# Fitting a minibinder to a 4'-phosphopantetheinyl transferase

The starting design is a 63-residue minibinder with three helices. Its target is a 4'-phosphopantetheinyl transferase superfamily protein from the Telluria group, or possibly one domain of it.

Target sequence: MKSLAVQRWPGPTPTPQDGIFAILIDTSGAPSPPGAASAPAPRGANAFPTPASGTGPQRDDARRQIRLAAREALAVVLRMPVTDITVASAPGTPPHMLLAGVKSRIGISFSHDDGYALAAINLHGPIGADIMRVQDIPDWQAVARDYLGPAIAAALQNTTNRPLAFTQAWTQREAALKCHAQQLSEWQAELTGTTISLILPAQNLAGHIHIGDKTA

Starting binder: MNKEDIEIFEILLKLIEKWLDDEGPIDENDSLVKRLEELAEKNKGNKEIQKQFKKVIKRLKKR

This is the structural model for those sequences.
């Protein structure tokens, strides 16, 4: 598998590829009411930067939305009731799946950026996933040196589209760390397993998943 | 107030908070968190930077 197509949710029943599927939802706000007059864009849409992260309630809403979406999508894939599927987590540990109250080997990973949330599911074991808005990183050289390792930092020096290349490298690293349940930490070595690029149904968003080595 | 410091602070904060939103483990000794702290110390007069830094540290300690 060279890449994984990510579909928007709600949508058709996902078709796992080697036991893997992923969904993307828009968490940026409620849809406009039907029949409301199309007003001009709000005047508050000028270019001032917003805070780096949303408010606590907004993050909690996005977290609830992607968890429900993941349960719904997995329910249709497994042909079981949504109420039998639970996403559980504890502080400092990755989320995990319960099926009918019993811990499952099914891996799940979440990622949030730019008003989107991703859920990636591996029916066969652990998975890490990461999406990120492609943007310029003013301190990219120090961050790449410290977190992405010397080979990637050197490659970024010579790229023609550094915002994209950085985002691709960063999402690869974060997906790998998540798959291995590792803390965000400075680069010491490549992590084992396979990184797979995401084909996302959204502009200016890049992402990856990471899965462990196959036991066969 | 240095506009470049604000831009760098916002990006580093985004990287850290995104990892936290994704439920990844991290603590206050991480080098990105230390870099964020250095920028906050350079900009003690910026109330928004101070507020955002205290907020993320509180999140780190609760996880």
């Amino acid at each position: 598998m060279k890449s994984l197509a990510v579909q928007r949710w709600p949508g058709p029943t996902p078709t796992p590829q080697d036991g893997i599927f992923a969904i993307l939802i828009d968490t940026s706000g409620a849809p406009s009411p039907p029949g409301a007059a199309s007003a001009p864009a709000p005047r508050g849409a000028n270019a001032f930067p917003t805070p780096a992260s949303g408010t606590g309630p907004q993050r909690d809403d996005a977290r609830r939305q992607i968890r429900l979406a993941a349960r719904e999508a997995l329910a249709v894939v497994l042909r079981m009731p949504v109420t039998d599927i639970t996403v559980a987590s504890a502080p400092g540990t990755p989320p995990h799946m319960l099926l009918a109250g019993v811990k499952s080997r099914i891996g799940i990973s979440f990622s949030h950026d730019d008003g989107y949330a991703l859920a990636a599911i591996n029916l066969h074991g652990p998975i890490g996933a990461d999406i990120m808005r492609v943007q310029d990183i003013p301190d990219w050289q120090a961050v790449a040196r410290d977190y992405l390792g010397p080979a990637i930092a050197a490659a970024l020096q010579n790229t023609t589209n550094r915002p994209l290349a950085f985002t691709q490298a960063w999402t690869q690293r974060e997906a790998a760390l998540k798959c291995h349940a590792q803390q965000l930490s400075e680069w010491q070595a490549e992590l084992t397993g396979t990184t797979i690029s995401l084909i996302l149904p959204a502009q200016n968003l890049a992402g990856h998943i990471h899965i462990g080595d196959k036991t066969a | 107030m240095n506009k470049e410091d604000i831009e760098i602070f916002e990006i580093l904060l985004k990287l850290i908070e995104k990892w936290l939103d994704d439920e990844g483990p991290i603590d206050e000794n991480d080098s990105l968190v230390k870099r964020l702290e250095e920028l906050a110390e350079k900009n003690k007069g910026n109330k928004e930077i101070q507020k955002q830094f205290k907020k993320v540290i509180k999140r780190l300690k609760k996880r």

Helix 1 lies against the target, resting Leu15 and Trp19 on a patch that includes target Met132, Trp170 and Leu177. Binder Lys18, Asp22 and Glu23 meet charged target side chains, and the following loop and the start of helix 2 reach target Leu184 and Tyr147.

Both the structures and the changes in binding described here are predictions, not measurements. Each step mutates the best design so far and is compared with it.

## Step 1: Asp22His/Leu32Phe

Binder Asp22, ending helix 1, hydrogen-bonds to target Ser111 and the His112 backbone and forms a salt bridge with target Lys178. Leu32, in helix 2, lies against target Tyr147.

The pair ranks far lower and is dropped. The variant cannot be placed reliably on the target. Histidine may fit the aspartate's polar site poorly, but either mutation could be responsible.

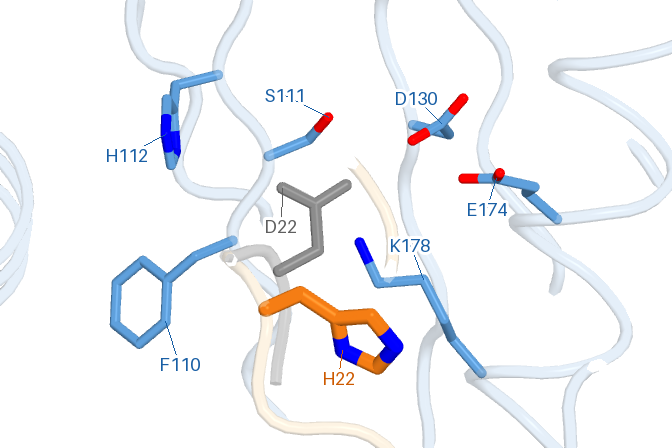
Asp22His, with the old side chain in gray, the new in orange, and target residues including Ser111, His112 and Lys178 in blue. These views use one predicted model apiece and draw its polar contacts as dashes; the text counts only contacts that most of the models share.

## Step 2: Leu12Phe/Lys55Ser

Leu12 in binder helix 1 grazes target Val143, while Lys55 in helix 3 sits near the similarly charged target Arg59.

Predicted affinity is lower, so neither mutation is kept. Phe12 now presses on target Val143, and Ser55 makes no lasting contact. Added packing and less repulsion would ordinarily help, so the contacts do not explain this result.

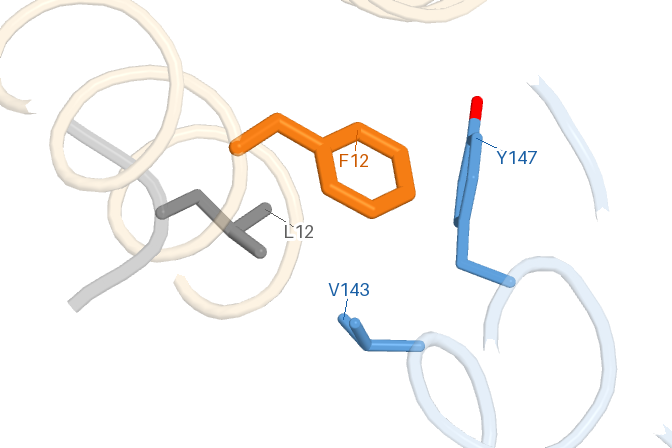
Leu12Phe beside target Val143 and Tyr147.

## Step 3: Glu23Gln/Pro25Ile/Ser31Ile

In the binder loop, Glu23 forms salt bridges with target Arg63 and Arg67, and Pro25 shares a backbone hydrogen bond with target Leu184. Ser31, in helix 2, hydrogen-bonds to target Tyr147 and Glu186.

The set is predicted to diminish binding greatly and is discarded. No dependable bound arrangement emerges. Losing the charge, the proline's rigidity or the serine hydroxyl could each contribute.

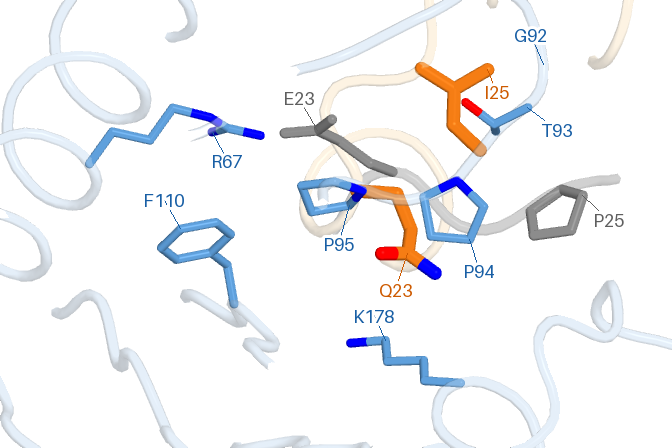
Glu23Gln and Pro25Ile with target Arg67, Pro94, Phe110 and Lys178.

## Step 4: Glu23Met/Leu32Ile/Arg59Lys

Binder Glu23 pairs with target Arg63 and Arg67, and Leu32 touches target Tyr147. The binder's Arg59, in helix 3, lies against the target's own Arg59.

This variant is far inferior by the score and is set aside. Met23 contacts target Pro94 and Lys178 instead of the arginines, Ile32 keeps leucine's contacts, and Lys59 stays near target Arg59. Binder Pro25 also loses its backbone hydrogen bond. The missing salt bridges are a plausible, though unisolated, cause.

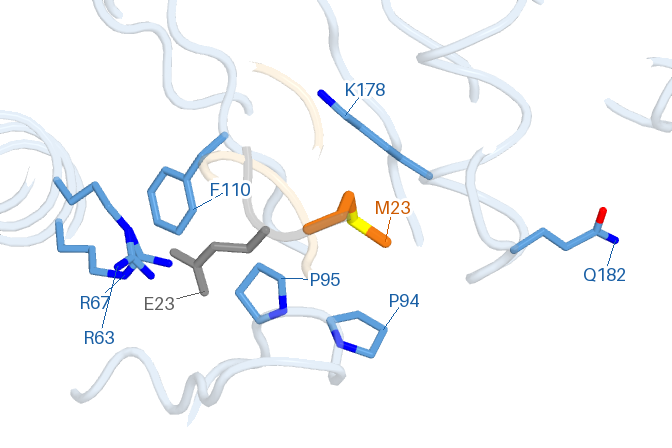
Glu23Met with target Arg63, Arg67, Pro94 and Lys178.

## Step 5: Lys14Arg/Arg59Gln

Lys14, in binder helix 1, only brushes target Gln135, and binder Arg59 rests on target Arg59.

The variant ranks lower and is not kept. Arg14 gains a salt bridge to target Asp113 and a hydrogen bond to target Gln135, but approaches the positive target Arg133. Gln59 nearly loses contact. Repulsion or lost packing may outweigh the new bonds.

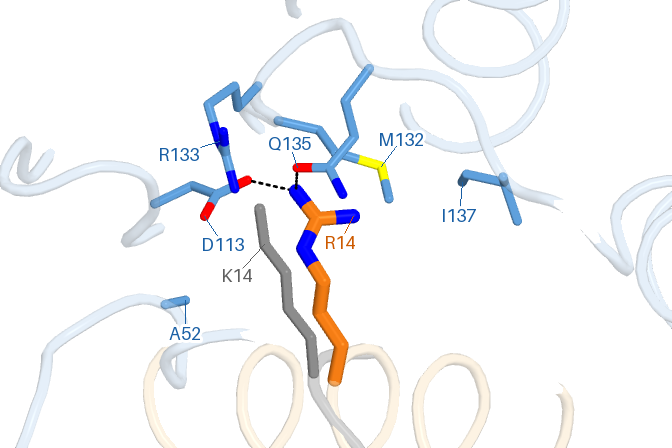
Lys14Arg among target Asp113, Arg133 and Gln135.

## Step 6: Leu13Ser

Leu13, in binder helix 1, has no consistent contact with the target.

The mutation is predicted to be very harmful, and leucine stays. The variant has no reliable placement, and lost contacts cannot explain why. Leucine may support the binder's own fold, which small, polar serine would do less well.

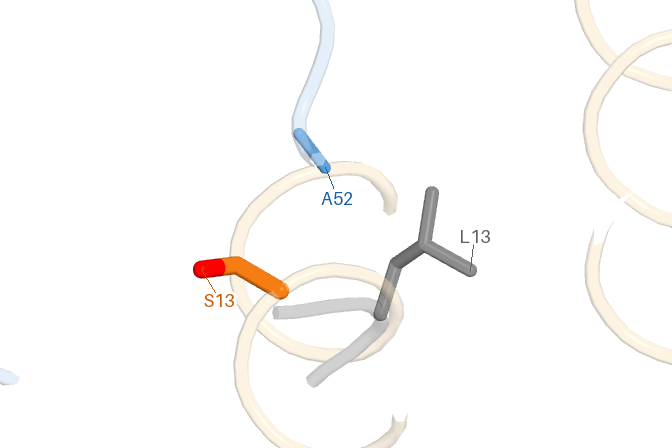
Leu13Ser, laid onto the earlier design's pose, with target Ala52.

## Step 7: Glu10Val/Lys14Tyr

These binder residues lie a turn apart on helix 1. Glu10 has no regular partner, and Lys14 just reaches target Gln135.

The pair is predicted to boost binding and becomes the best design so far. Val10 meets target Phe48 and Pro49, and binder Phe9 and Glu48 also gain contact with that phenylalanine. Tyr14 hydrogen-bonds to target Asp113 and lies along target Met132, Arg133 and Gln135. A neutral ring may suit this mixed-charge patch better than lysine or arginine, though Val10 could also account for the gain.

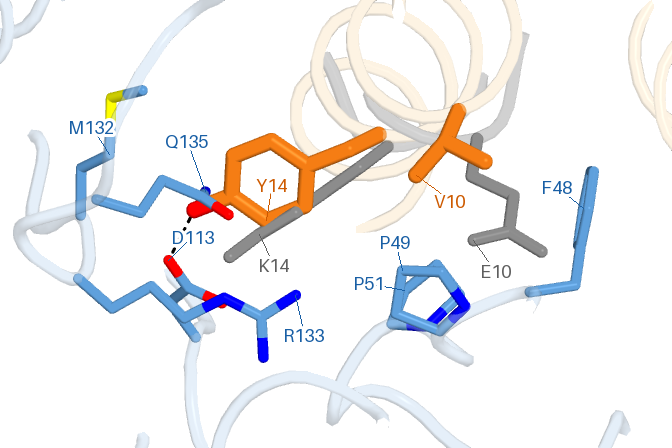
Lys14Tyr and Glu10Val with target Phe48, Pro49, Asp113, Met132 and Gln135.

## Step 8: Asp22Thr

Binder Asp22 bonds to target Ser111, His112 and Lys178, despite the nearby target acids Asp130 and Glu174.

Threonine is inferior by the score, so aspartate remains. Thr22 touches target Lys178 but makes neither the hydrogen bonds nor the salt bridge. This lone mutation suggests that the polar network is worth more than relief from the neighboring acids.

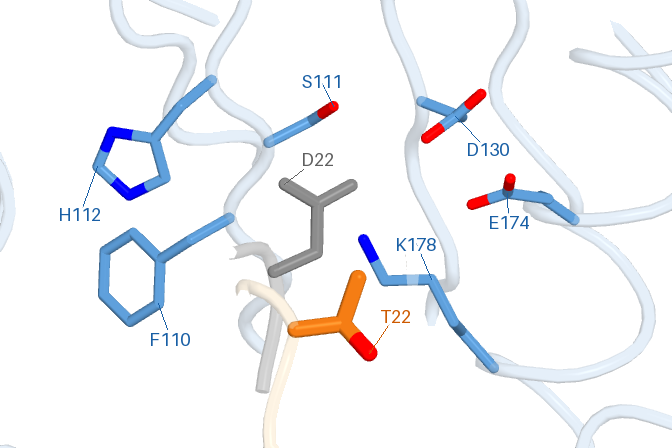
Asp22Thr with target Ser111, His112, Asp130, Glu174 and Lys178.

## Step 9: Asp27Ser

Asp27, in the binder loop, makes glancing contact with target Gln183.

Predicted affinity is higher, and the mutation is carried forward. Ser27 is just as peripheral. Elsewhere, Tyr14 trades contact with target Arg133 for target Ala52, and Ser31 swaps a hydrogen bond to target Tyr147 for packing. These shifts offer no clear explanation; the loop's shape or charge may matter.

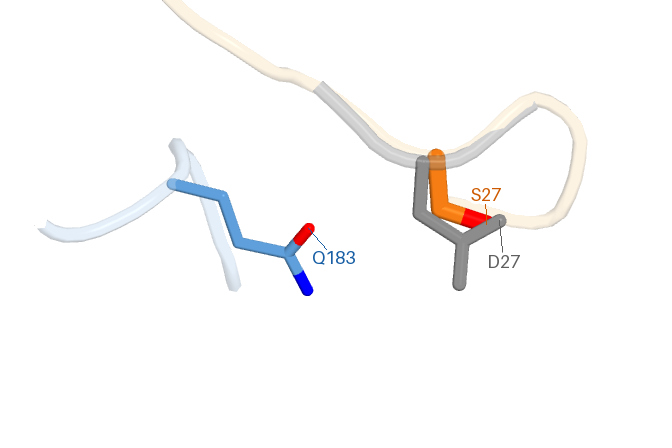
Asp27Ser beside target Gln183.

## Step 10: Lys18Ile/Asp22Asn

Binder Lys18, in helix 1, forms salt bridges with target Asp130 and Glu174 and hydrogen-bonds to the backbone of target Ile131. Asp22 pairs with target Lys178.

Predicted affinity is much lower, and both mutations are dropped. Ile18 merely rests on target Ala52 and Asp113. Asn22 hydrogen-bonds to target Ser111, His112 and Asp130, but neither position retains a salt bridge. The site probably needs complementary charges, although the two effects cannot be separated.

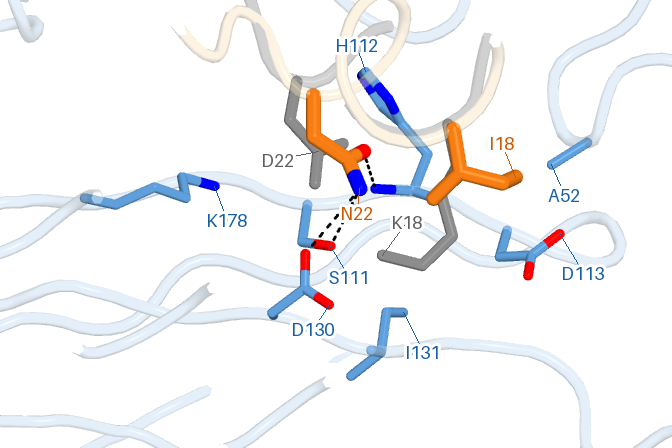
Asp22Asn and Lys18Ile with target Ser111, Asp113, Asp130 and Lys178.

## Step 11: Tyr14Met/Glu17Ala/Glu23Phe

Binder Tyr14 hydrogen-bonds to target Asp113 and Gln135, and Glu17, a turn along, skims target Pro51 to Ser53. Glu23 engages target Arg63 and Arg67.

The combination ranks far lower and is rejected. Met14 retains only packing with target Gln135, Ala17 touches target Pro51, and Phe23 settles against target Thr93, Pro94, Lys178 and Ala181. Binder Ser31 loses contacts too. As in step 4, nonpolar contact seems a poor substitute for polar bonds.

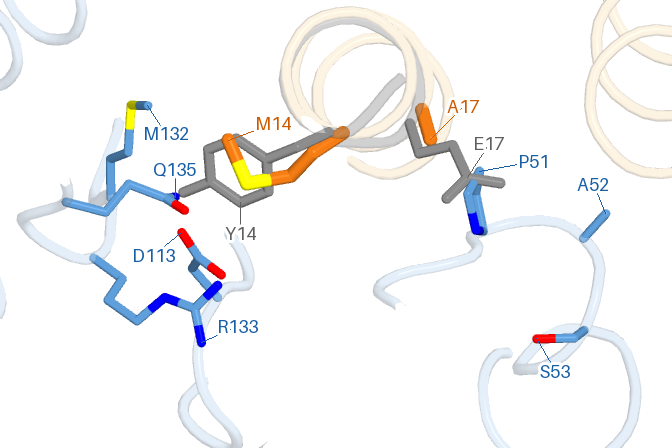
Tyr14Met and Glu17Ala with target Pro51, Ser53, Asp113 and Gln135.

## Step 12: Glu7Ile/Val10Tyr/Ile26Val

Early in binder helix 1, Glu7 grazes target Pro138 and Val10 sits on target Phe48. In the loop, Ile26 leans on target Leu184.

These mutations are predicted to be harmful and are left behind. Ile7 reaches target Asp139, but Tyr10 hardly meets target Phe48, and Val26 lets go of target Leu184. Binder Ile11 and Tyr14 also lose some packing, so a generally looser fit may be responsible.

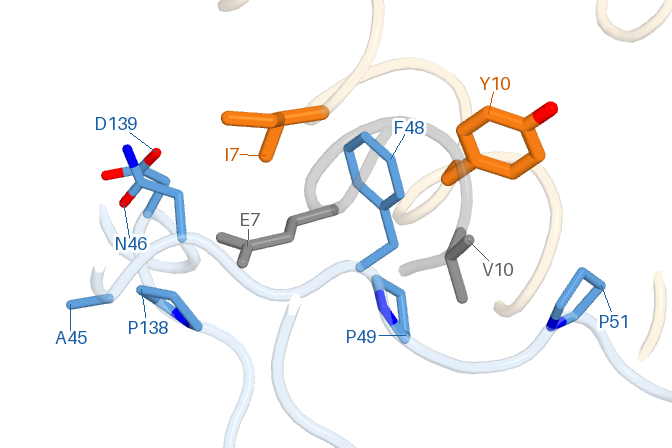
Val10Tyr and Glu7Ile with target Phe48, Pro49, Pro138 and Asp139.

## Step 13: Glu7Lys/Glu17Gln

Both binder glutamates lie at the interface's edge, Glu7 by target Pro138 and Glu17 by target Pro51 to Ser53.

The pair is predicted to be harmless but no real help, and is not adopted. Lys7 contacts target Pro138 and Gln17 contacts target Pro51. Neither acid appears essential, unless opposing effects cancel.

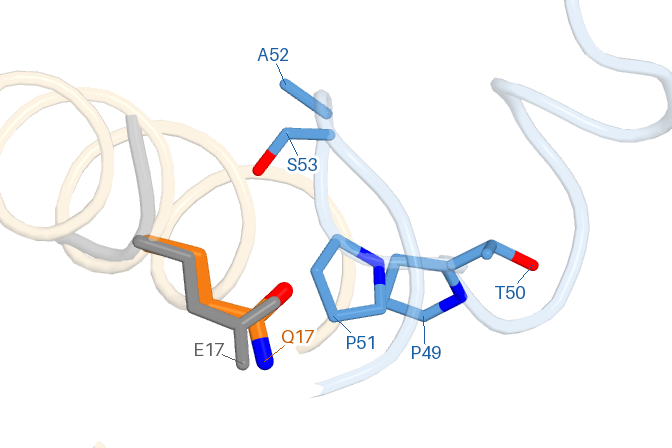
Glu17Gln alongside target Pro49 to Ser53.

## Step 14: Glu7Lys/Val10Asn/Ile11Phe

On binder helix 1, Glu7 lightly touches target Pro138, Val10 contacts target Phe48, and Ile11 lies on target Ile137 and Pro138.

The variant is superior by the score and becomes the best design so far. Phe11 keeps isoleucine's partners and adds target Phe166, while Lys7 lies against target Phe48 and Pro138. Asn10 makes little contact, and binder Phe9 and Glu48 leave target Phe48. Fuller hydrophobic packing by Phe11 is a reasonable explanation, but it is never tested alone.

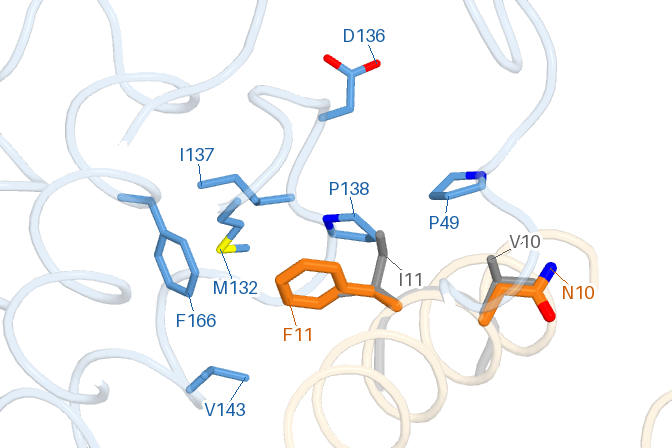
Ile11Phe and Val10Asn with target Pro49, Ile137, Pro138 and Phe166.

## Step 15: Pro25Ser/Ser31Leu/Lys55Glu

Binder Pro25 contacts target Gln183 and Leu184, Ser31 hydrogen-bonds to target Glu186, and Lys55 now has no persistent partner.

Predicted affinity is about the same, so the best design so far stands. Ser25 keeps the backbone bond to target Leu184 and hydrogen-bonds to target Gln183. Leu31 gives up serine's side-chain bond but lies against target Asp146, Tyr147 and Glu186. Gains and losses may balance.

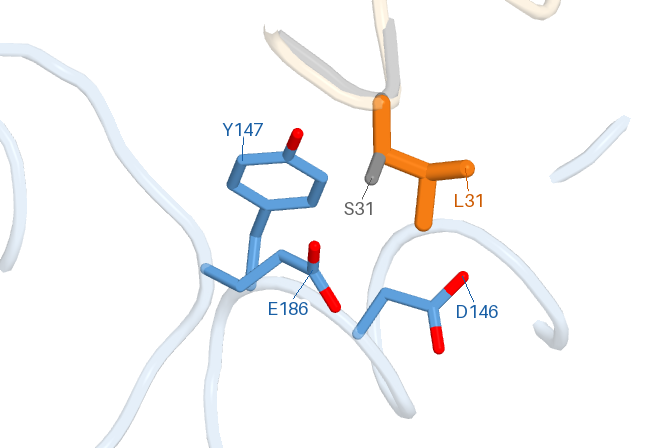
Ser31Leu with target Asp146, Tyr147 and Glu186.

## The resulting design

The overall best comes from step 14 and ranks far higher than the start, with a confidently predicted interface. Relative to the start, it carries Glu7Lys/Glu10Asn/Ile11Phe/Lys14Tyr/Asp27Ser.

Final binder: MNKEDIKIFNFLLYLIEKWLDDEGPISENDSLVKRLEELAEKNKGNKEIQKQFKKVIKRLKKR

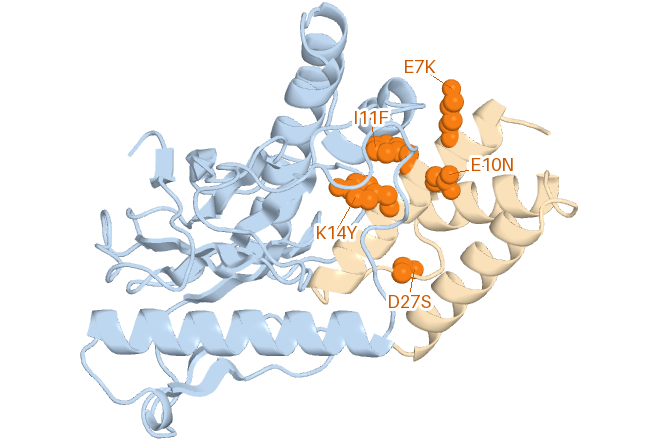
The final complex, with the target in pale blue, the binder in pale orange, and side chains that differ from the start as orange spheres.

## What this target wants from a binder

The predictions favor a charged center on the binder: Lys18 for target Asp130 and Glu174, Asp22 for target Ser111, His112 and Lys178, and Glu23 for target Arg63 and Arg67. Every variant altering these ranks lower, though only Asp22 is tested alone.

Alongside them, the favored designs carry aromatic side chains, with Phe11 reaching target Phe166 and Tyr14 bonding to target Asp113 and Gln135, although each arrives with other mutations. Serine is preferred to aspartate at binder position 27. Binder Leu15 and Trp19 provide hydrophobic packing from start to finish, but are never varied. Binder positions 7, 10, 17, 25, 31 and 55 accept some substitutions.

The predictions argue against trading the central salt bridges for hydrophobic contact, and against serine at binder position 13, where leucine matters even without an initial target contact. Extra contacts alone are no guarantee of higher predicted affinity.